# Side-chain changes in an antibody Fv modelled against a DUF4286 family protein

The target was a bacterial protein of the DUF4286 family, possibly a single domain of it. The binder, an antibody Fv, addressed a helical surface of mixed charged, polar and nonpolar character. All structures and binding effects described here were computed, and none was measured.

Target sequence: MIINTTFHVAYEVEPDFKKWILNTYIPYANVDCGLSDPLFMRILADMEGGTGYAVQLKSASVEATEQWLECQQPVKLAEMSSIWADKVMYFTTIMEEVAP

Starting Fv: VH: EVKLHQSGAELVNPGASVKISCKAPGYTFNLYFMEWVKQRPGHGLEWIGEIDIGEGDTNYNEKFKDKATFTADTSSNTAYMQLSSLTSDDSAVYYCAKFTTGYWGQGTTVTVSS VL: DIELTQSPSSMYASLGERVTITCKASQDVGKILNWFQQKPGKSPKTLIYHANKLVDGVPSRFSGSGSGQDYSLIISSLEFEDMGIYYCLQDLGSIDTFGGGTKLELK

The predicted pose of the binder on its target:
Amino acid sequence: MIINTTFHVAYEVEPDFKKWILNTYIPYANVDCGLSDPLFMRILADMEGGTGYAVQLKSASVEATEQWLECQQPVKLAEMSSIWADKVMYFTTIMEEVAP
Amino acid sequence: EVKLHQSGAELVNPGASVKISCKAPGYTFNLYFMEWVKQRPGHGLEWIGEIDIGEGDTNYNEKFKDKATFTADTSSNTAYMQLSSLTSDDSAVYYCAKFTTGYWGQGTTVTVSS
Amino acid sequence: DIELTQSPSSMYASLGERVTITCKASQDVGKILNWFQQKPGKSPKTLIYHANKLVDGVPSRFSGSGSGQDYSLIISSLEFEDMGIYYCLQDLGSIDTFGGGTKLELK
Repeated sequence: MIINTTFHVAYEVEPDFKKWILNTYIPYANVDCGLSDPLFMRILADMEGGTGYAVQLKSASVEATEQWLECQQPVKLAEMSSIWADKVMYFTTIMEEVAP
Repeated sequence: EVKLHQSGAELVNPGASVKISCKAPGYTFNLYFMEWVKQRPGHGLEWIGEIDIGEGDTNYNEKFKDKATFTADTSSNTAYMQLSSLTSDDSAVYYCAKFTTGYWGQGTTVTVSS
Repeated sequence: DIELTQSPSSMYASLGERVTITCKASQDVGKILNWFQQKPGKSPKTLIYHANKLVDGVPSRFSGSGSGQDYSLIISSLEFEDMGIYYCLQDLGSIDTFGGGTKLELK
């Protein structure tokens, strides 16, 4: 299963956000939480007031996905929100690969 | 064993430039930012800036933006710092580091002759 | 820039004592605060990252705590090898900041 989180990041915090994703969020998801194959992508569509980013993580099971969404991701998103408030907004989508 | 290896000590004339290398072999996923730190004799640690080795993005301490220039070679996992227009205030030990992994270079002493 | 204020700037302590070094940030750093030790003539060494995570190979007598703006490094029982200078660093965003350092000397 693929867990995609899309972030809308105000321009003024974008350099700080990119570093936090690479140094804190992705290592937490991968090393501490066991999610795999992280991708960190810039969304090329024009977004008003900021830049869009996506982080994709692979989950081995429904149980791992639920653990991430309910118990693990909220910890890091709360830390993010305490620092940047509404300058970083997000939403998460769960996806399954459909073979080409 | 993963280890940061810096280039050797430099003795240079005022007004010259020097380029310090920092190699981090066998390490690709966690090589997104390399940190550069200055320490003058008898002084504390001073952050110069950082480079994302993969994308080449840089962040500089404002104090050093006209002094230091970072580059990287992803094929060799090597970061570089060039110091320009050297003065006696630039005489120091310079470190590269990955702060969260405990990886610090051995330091490169730069001595600017008077 | 985010300023870090370390306290004390220097101290003496006896073997076996509990030592606490503090680092106060000028704003919330989200626990993205690291602790380093530097012995004379040596490169710095990371002890604690992200406020409370111990780097592999660092003795368990070292621990870190704190959140928001207030952080501490704790040595539960001081040993001879712990003498040196301790630095905090915030690594929250694009600009990092070191604290001024705390010199720890054996009494």

Numbering runs sequentially along each chain rather than by an antibody scheme. Binder residues are marked heavy or light.

In the starting model, heavy E50, light D91 and light D96 formed salt bridges with target K19, against which heavy F33 packed. Heavy D57 paired with target K18, and light K53 with target D32. Light S94 met target P15 and D16, light I32 and H50 lay against target T24, and light L92 against target I83.

## Light D28Q, G30F and G93K

The mutant combining light D28Q, G30F and G93K scored below the starting design. Light D28 had grazed target S82, light G30 had grazed target E79 and I83, and the backbone of light G93 had hydrogen-bonded to target K19. No reliable pose emerged. Crowding at the former glycines, or a positive charge near target K19, may have contributed.

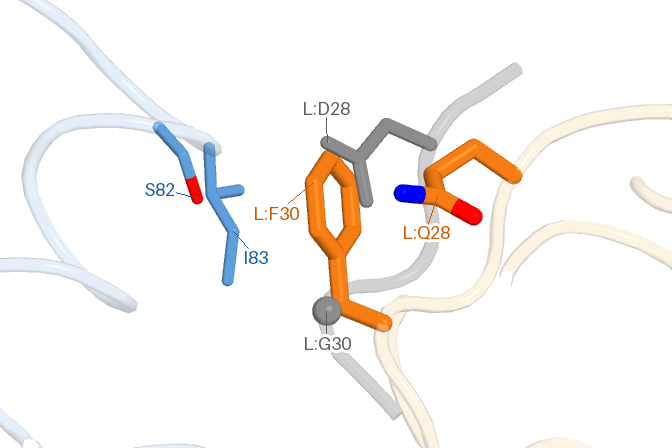
Light G30F and D28Q beside target S82 and I83, with old side chains in gray, new ones in orange and target residues in blue. Each close-up shows one of several predicted models, with close polar atoms joined by dashes; the text follows the consensus of the predictions, so the two can differ.

## Heavy Y32R and light S94T

With heavy Y32R and light S94T, the modelled interface improved, and this mutant became the running best. In CDR-H1, the tyrosine had only brushed target N23 and P27, whereas arginine packed against target L22, plausibly through its aliphatic stem. In CDR-L3, threonine retained serine's packing on target P15 and its backbone and side-chain hydrogen bonds to target D16. Neither change was tested alone.

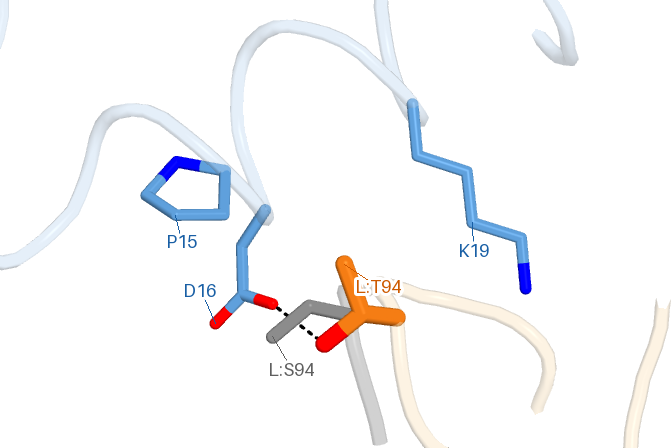
Light S94T with target P15, D16 and K19.

## Light G30H

Light G30H scored below the running best. This CDR-L1 glycine had sat at the edge of target E79 and I83, and with histidine the complex could not be placed confidently. A rigid, polar ring may have fitted that space poorly.

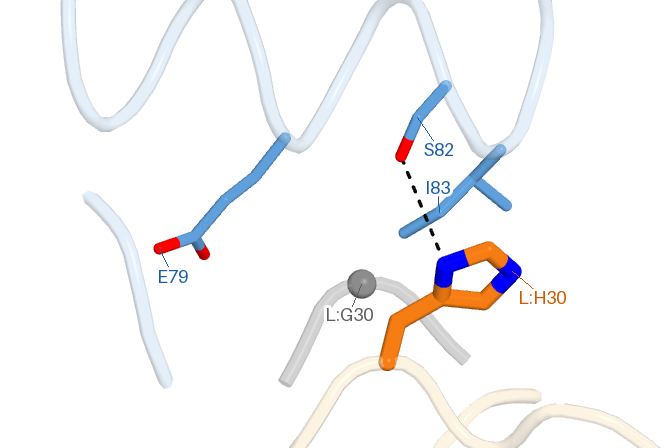
Light G30H with target E79, S82 and I83.

## Heavy R32W and light K53W

Introducing heavy R32W and light K53W made the modelled interface deteriorate sharply, leaving no dependable pose. Heavy R32 had packed on target L22, and light K53, in CDR-L2, had paired with target D32 despite lying near target K76. Tryptophan cannot form that salt bridge, although either bulky ring could have been responsible.

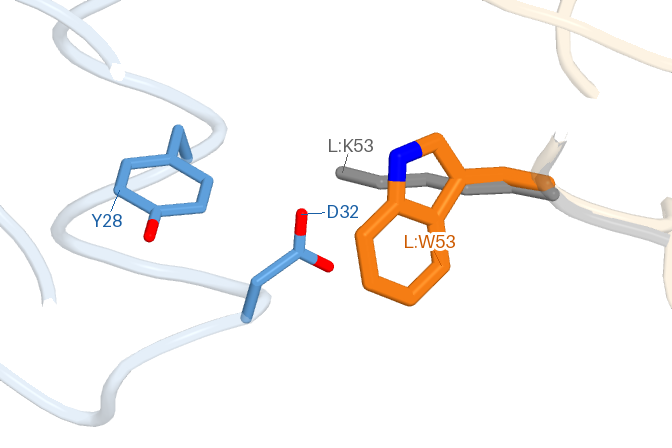
Light K53W, laid onto the earlier design's pose, with target Y28 and D32.

## Light I32Y

The light I32Y mutant scored far below the running best. The CDR-L1 isoleucine had rested against target T24, and tyrosine yielded no trustworthy pose, suggesting that the space suited a compact aliphatic group better than a long aromatic one.

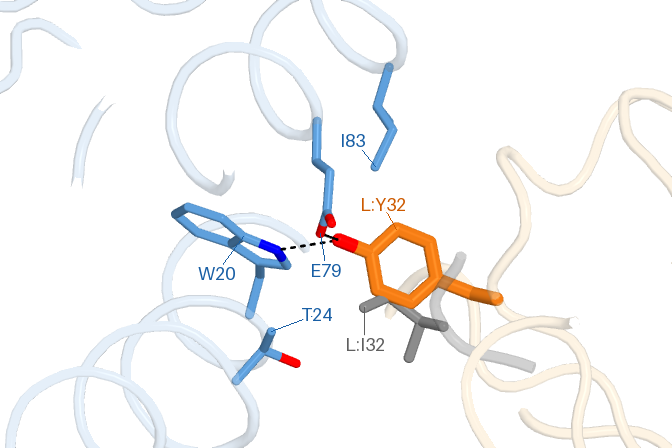
Light I32Y with target W20, T24, E79 and I83.

## Light G93E

The modelled interface deteriorated with light G93E. Glutamate kept the CDR-L3 backbone hydrogen bond to target K19 and added packing against target D16. That placed two negative charges close together, and their repulsion probably outweighed the extra contact.

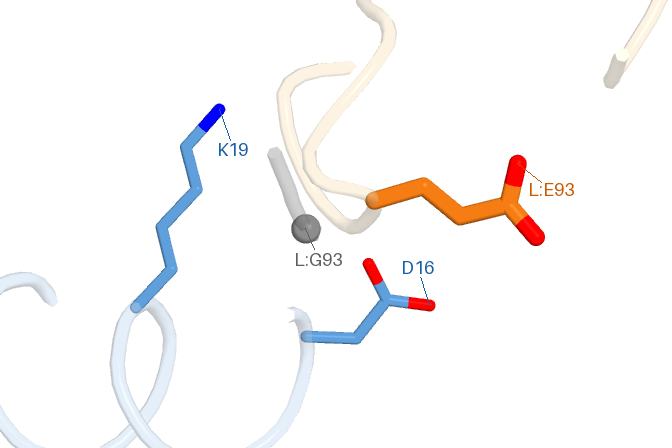
Light G93E with target D16 and K19.

## Heavy R32T and light D96E

Together, heavy R32T and light D96E scored below the running best. The shorter threonine lost arginine's packing on target L22 and made no steady contact, while glutamate preserved the salt bridge to target K19. The lost packing was the more evident explanation, but the longer acid may also have fitted less well.

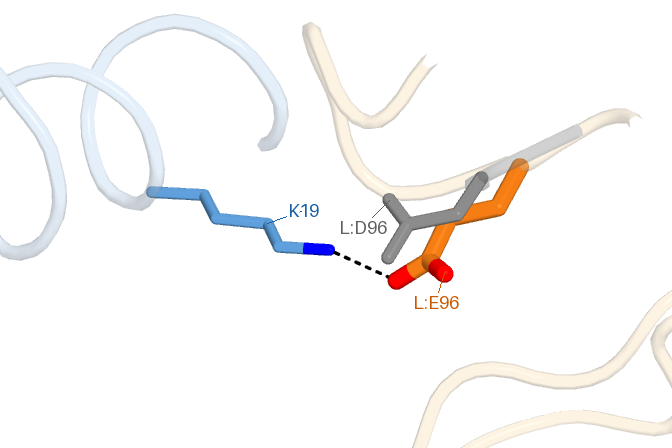
Light D96E with target K19.

## Light T94G

Light T94G caused a large deterioration of the modelled interface. Threonine had packed on target P15 and hydrogen-bonded to target D16, and glycine gave no reliable pose. Removing the hydroxyl and packing surface, while loosening the loop, probably cost CDR-L3 an anchor.

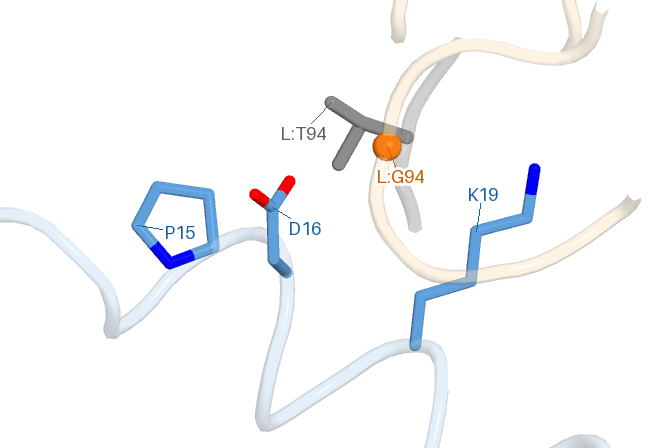
Light T94G with target P15, D16 and K19.

## Light G93T

Light G93T scored above the running best and was carried forward. Threonine kept glycine's backbone hydrogen bond to target K19 and added packing against target D16, as glutamate had, but without a negative charge. Neutral contact therefore seemed to suit this position. Heavy E50 stopped packing on target K19 but retained its salt bridge.

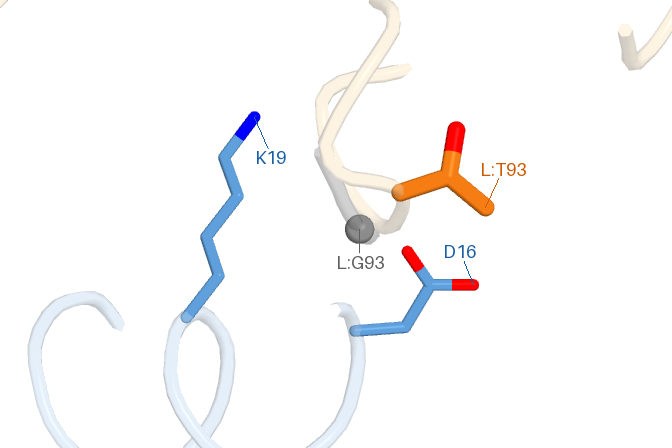
Light G93T with target D16 and K19.

## Heavy E50L and light D28P

Heavy E50L with light D28P left the modelled interface about level, and neither change was kept. In CDR-H2, leucine gave up the salt bridge to target K19. In CDR-L1, proline lost a hydrogen bond to target S82 and only skimmed it and target I83. Light D91 gained a backbone hydrogen bond to target K19, perhaps offsetting these losses.

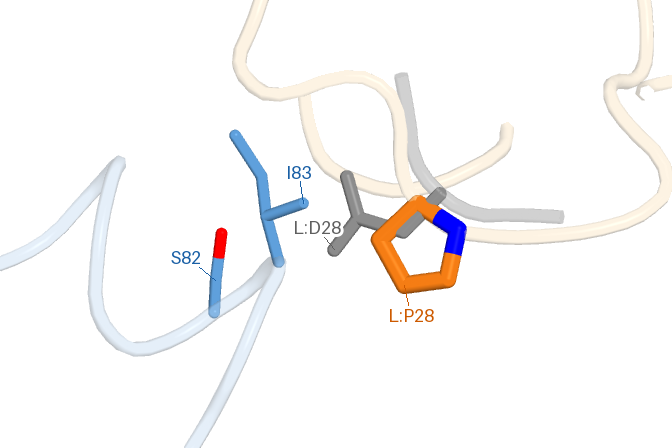
Light D28P with target S82 and I83.

## Heavy T100S, light G30I and light I95V

The modelled interface improved with heavy T100S, light G30I and light I95V, giving a new running best. Light I30 packed against target E79 and I83, which glycine had scarcely reached. Heavy position 100 and light position 95 made no steady target contact before or after. Light D28 lost its hydrogen bond to target S82, and light L92 its packing on target W84. The new aliphatic packing was a plausible source of the gain, although indirect effects of the other changes could not be excluded.

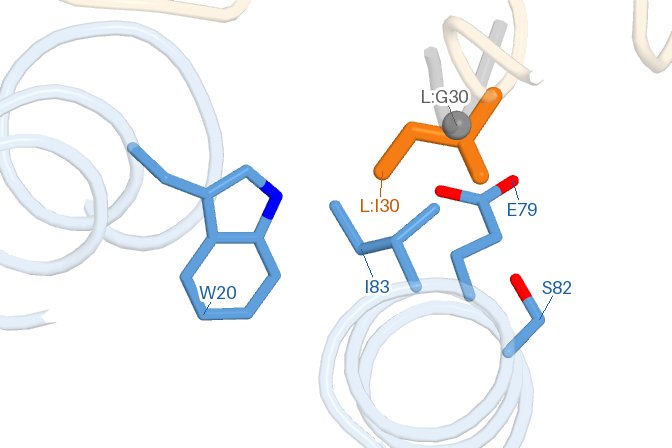
Light G30I with target W20, E79, S82 and I83.

## Heavy F99L and light I32H

The mutant bearing heavy F99L and light I32H scored far below the running best. Heavy position 99, in CDR-H3, made no steady target contact with either side chain. Histidine retained packing on target T24 and added packing and a hydrogen bond with target E79, but the pose shifted. Light D91 lost its salt bridge to target K19, and packing on target N23 and I83 was reduced. New contacts, including a salt bridge from heavy E55 to target R42, apparently did not compensate.

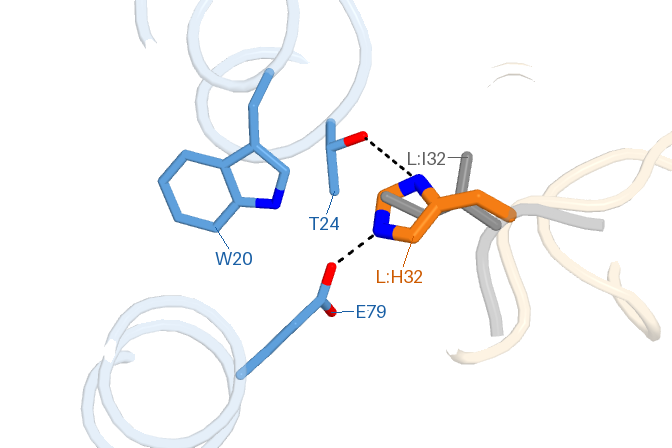
Light I32H with target W20, T24 and E79.

## Light D96R

After light D96R, the modelled interface deteriorated greatly. The CDR-L3 aspartate had paired with target K19, and arginine produced no credible pose. The reversal probably replaced attraction with repulsion while adding bulk beside the lysine.

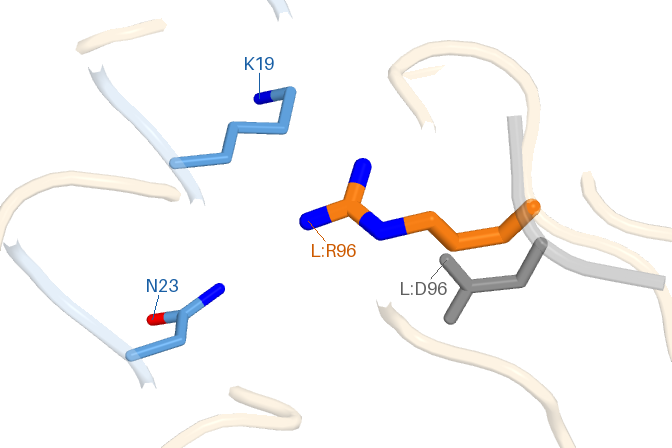
Light D96R with target K19 and N23.

## Heavy R32F, light I32H and light D96S

Combined, heavy R32F, light I32H and light D96S scored far below the running best. Phenylalanine made only glancing contact with target L22, and serine replaced the salt bridge to target K19 with a hydrogen bond. Histidine packed on and hydrogen-bonded to target T24 and E79. Although heavy E55 gained a salt bridge to target K18, the pose again shifted and light D91 again lost its salt bridge to target K19. This recurrence implicated the shared histidine without isolating it.

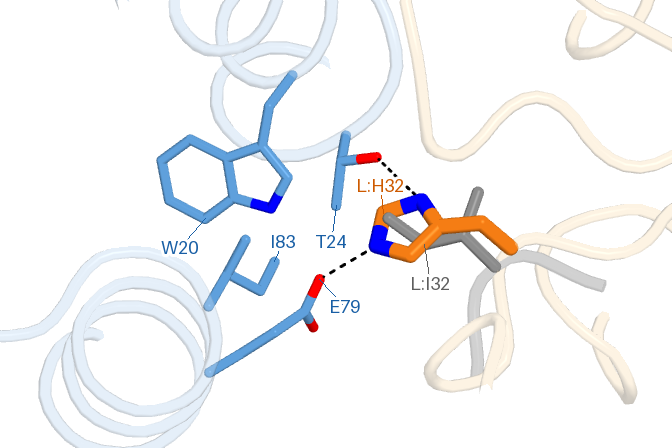
Light I32H with target W20, T24, E79 and I83.

## Light I30H

Light I30H made the modelled interface deteriorate markedly. Histidine still packed on target I83 but no longer on target E79. Neighbouring packing was also lost, between light D28 and target I83 and between light I32 and target T24. Isoleucine thus appeared to help seat CDR-L1 as a whole.

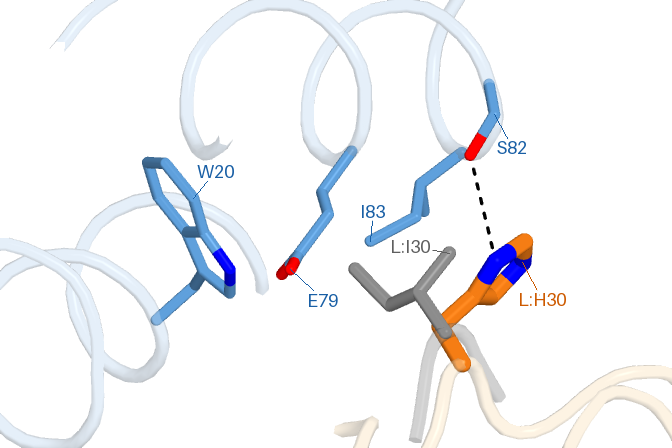
Light I30H with target W20, E79, S82 and I83.

## Final design and target preferences

The best design overall carried heavy Y32R and T100S with light G30I, G93T, S94T and I95V. It scored far above the start, and its interface was predicted with moderate confidence.

Final Fv: VH: EVKLHQSGAELVNPGASVKISCKAPGYTFNLRFMEWVKQRPGHGLEWIGEIDIGEGDTNYNEKFKDKATFTADTSSNTAYMQLSSLTSDDSAVYYCAKFSTGYWGQGTTVTVSS VL: DIELTQSPSSMYASLGERVTITCKASQDVIKILNWFQQKPGKSPKTLIYHANKLVDGVPSRFSGSGSGQDYSLIISSLEFEDMGIYYCLQDLTTVDTFGGGTKLELK

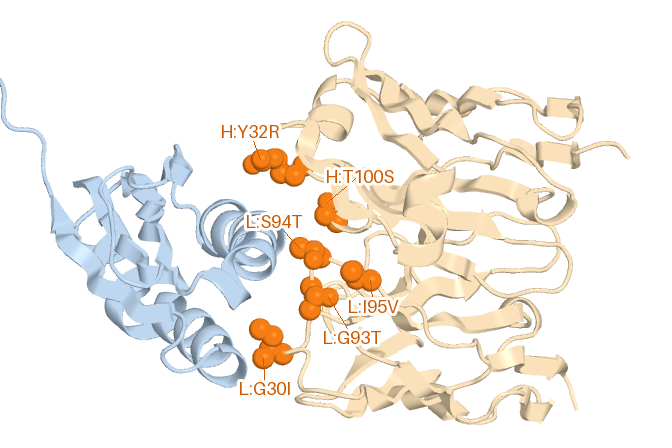
The final complex, with the target in pale blue, the binder in pale orange and side chains that differ from the start as orange spheres.

The predictions favored acidic partners for target K19, particularly aspartates at light 91 and 96, while heavy E50 appeared more dispensable. Beside target P15 and D16, they favored small neutral side chains: threonine at light 93 and a hydroxyl-bearing residue at light 94. Isoleucines at light 30 and 32 suited the surface around target T24, E79 and I83. With less direct evidence, they also favored heavy R32 against target L22 and light K53 opposite target D32.

The models argued against positive charge beside target K19, negative charge beside target D16, glycine at light 94, and aromatic rings at light 30 or 32. Added hydrogen bonds brought no predicted benefit when they came with a shifted pose and a lost salt bridge to target K19.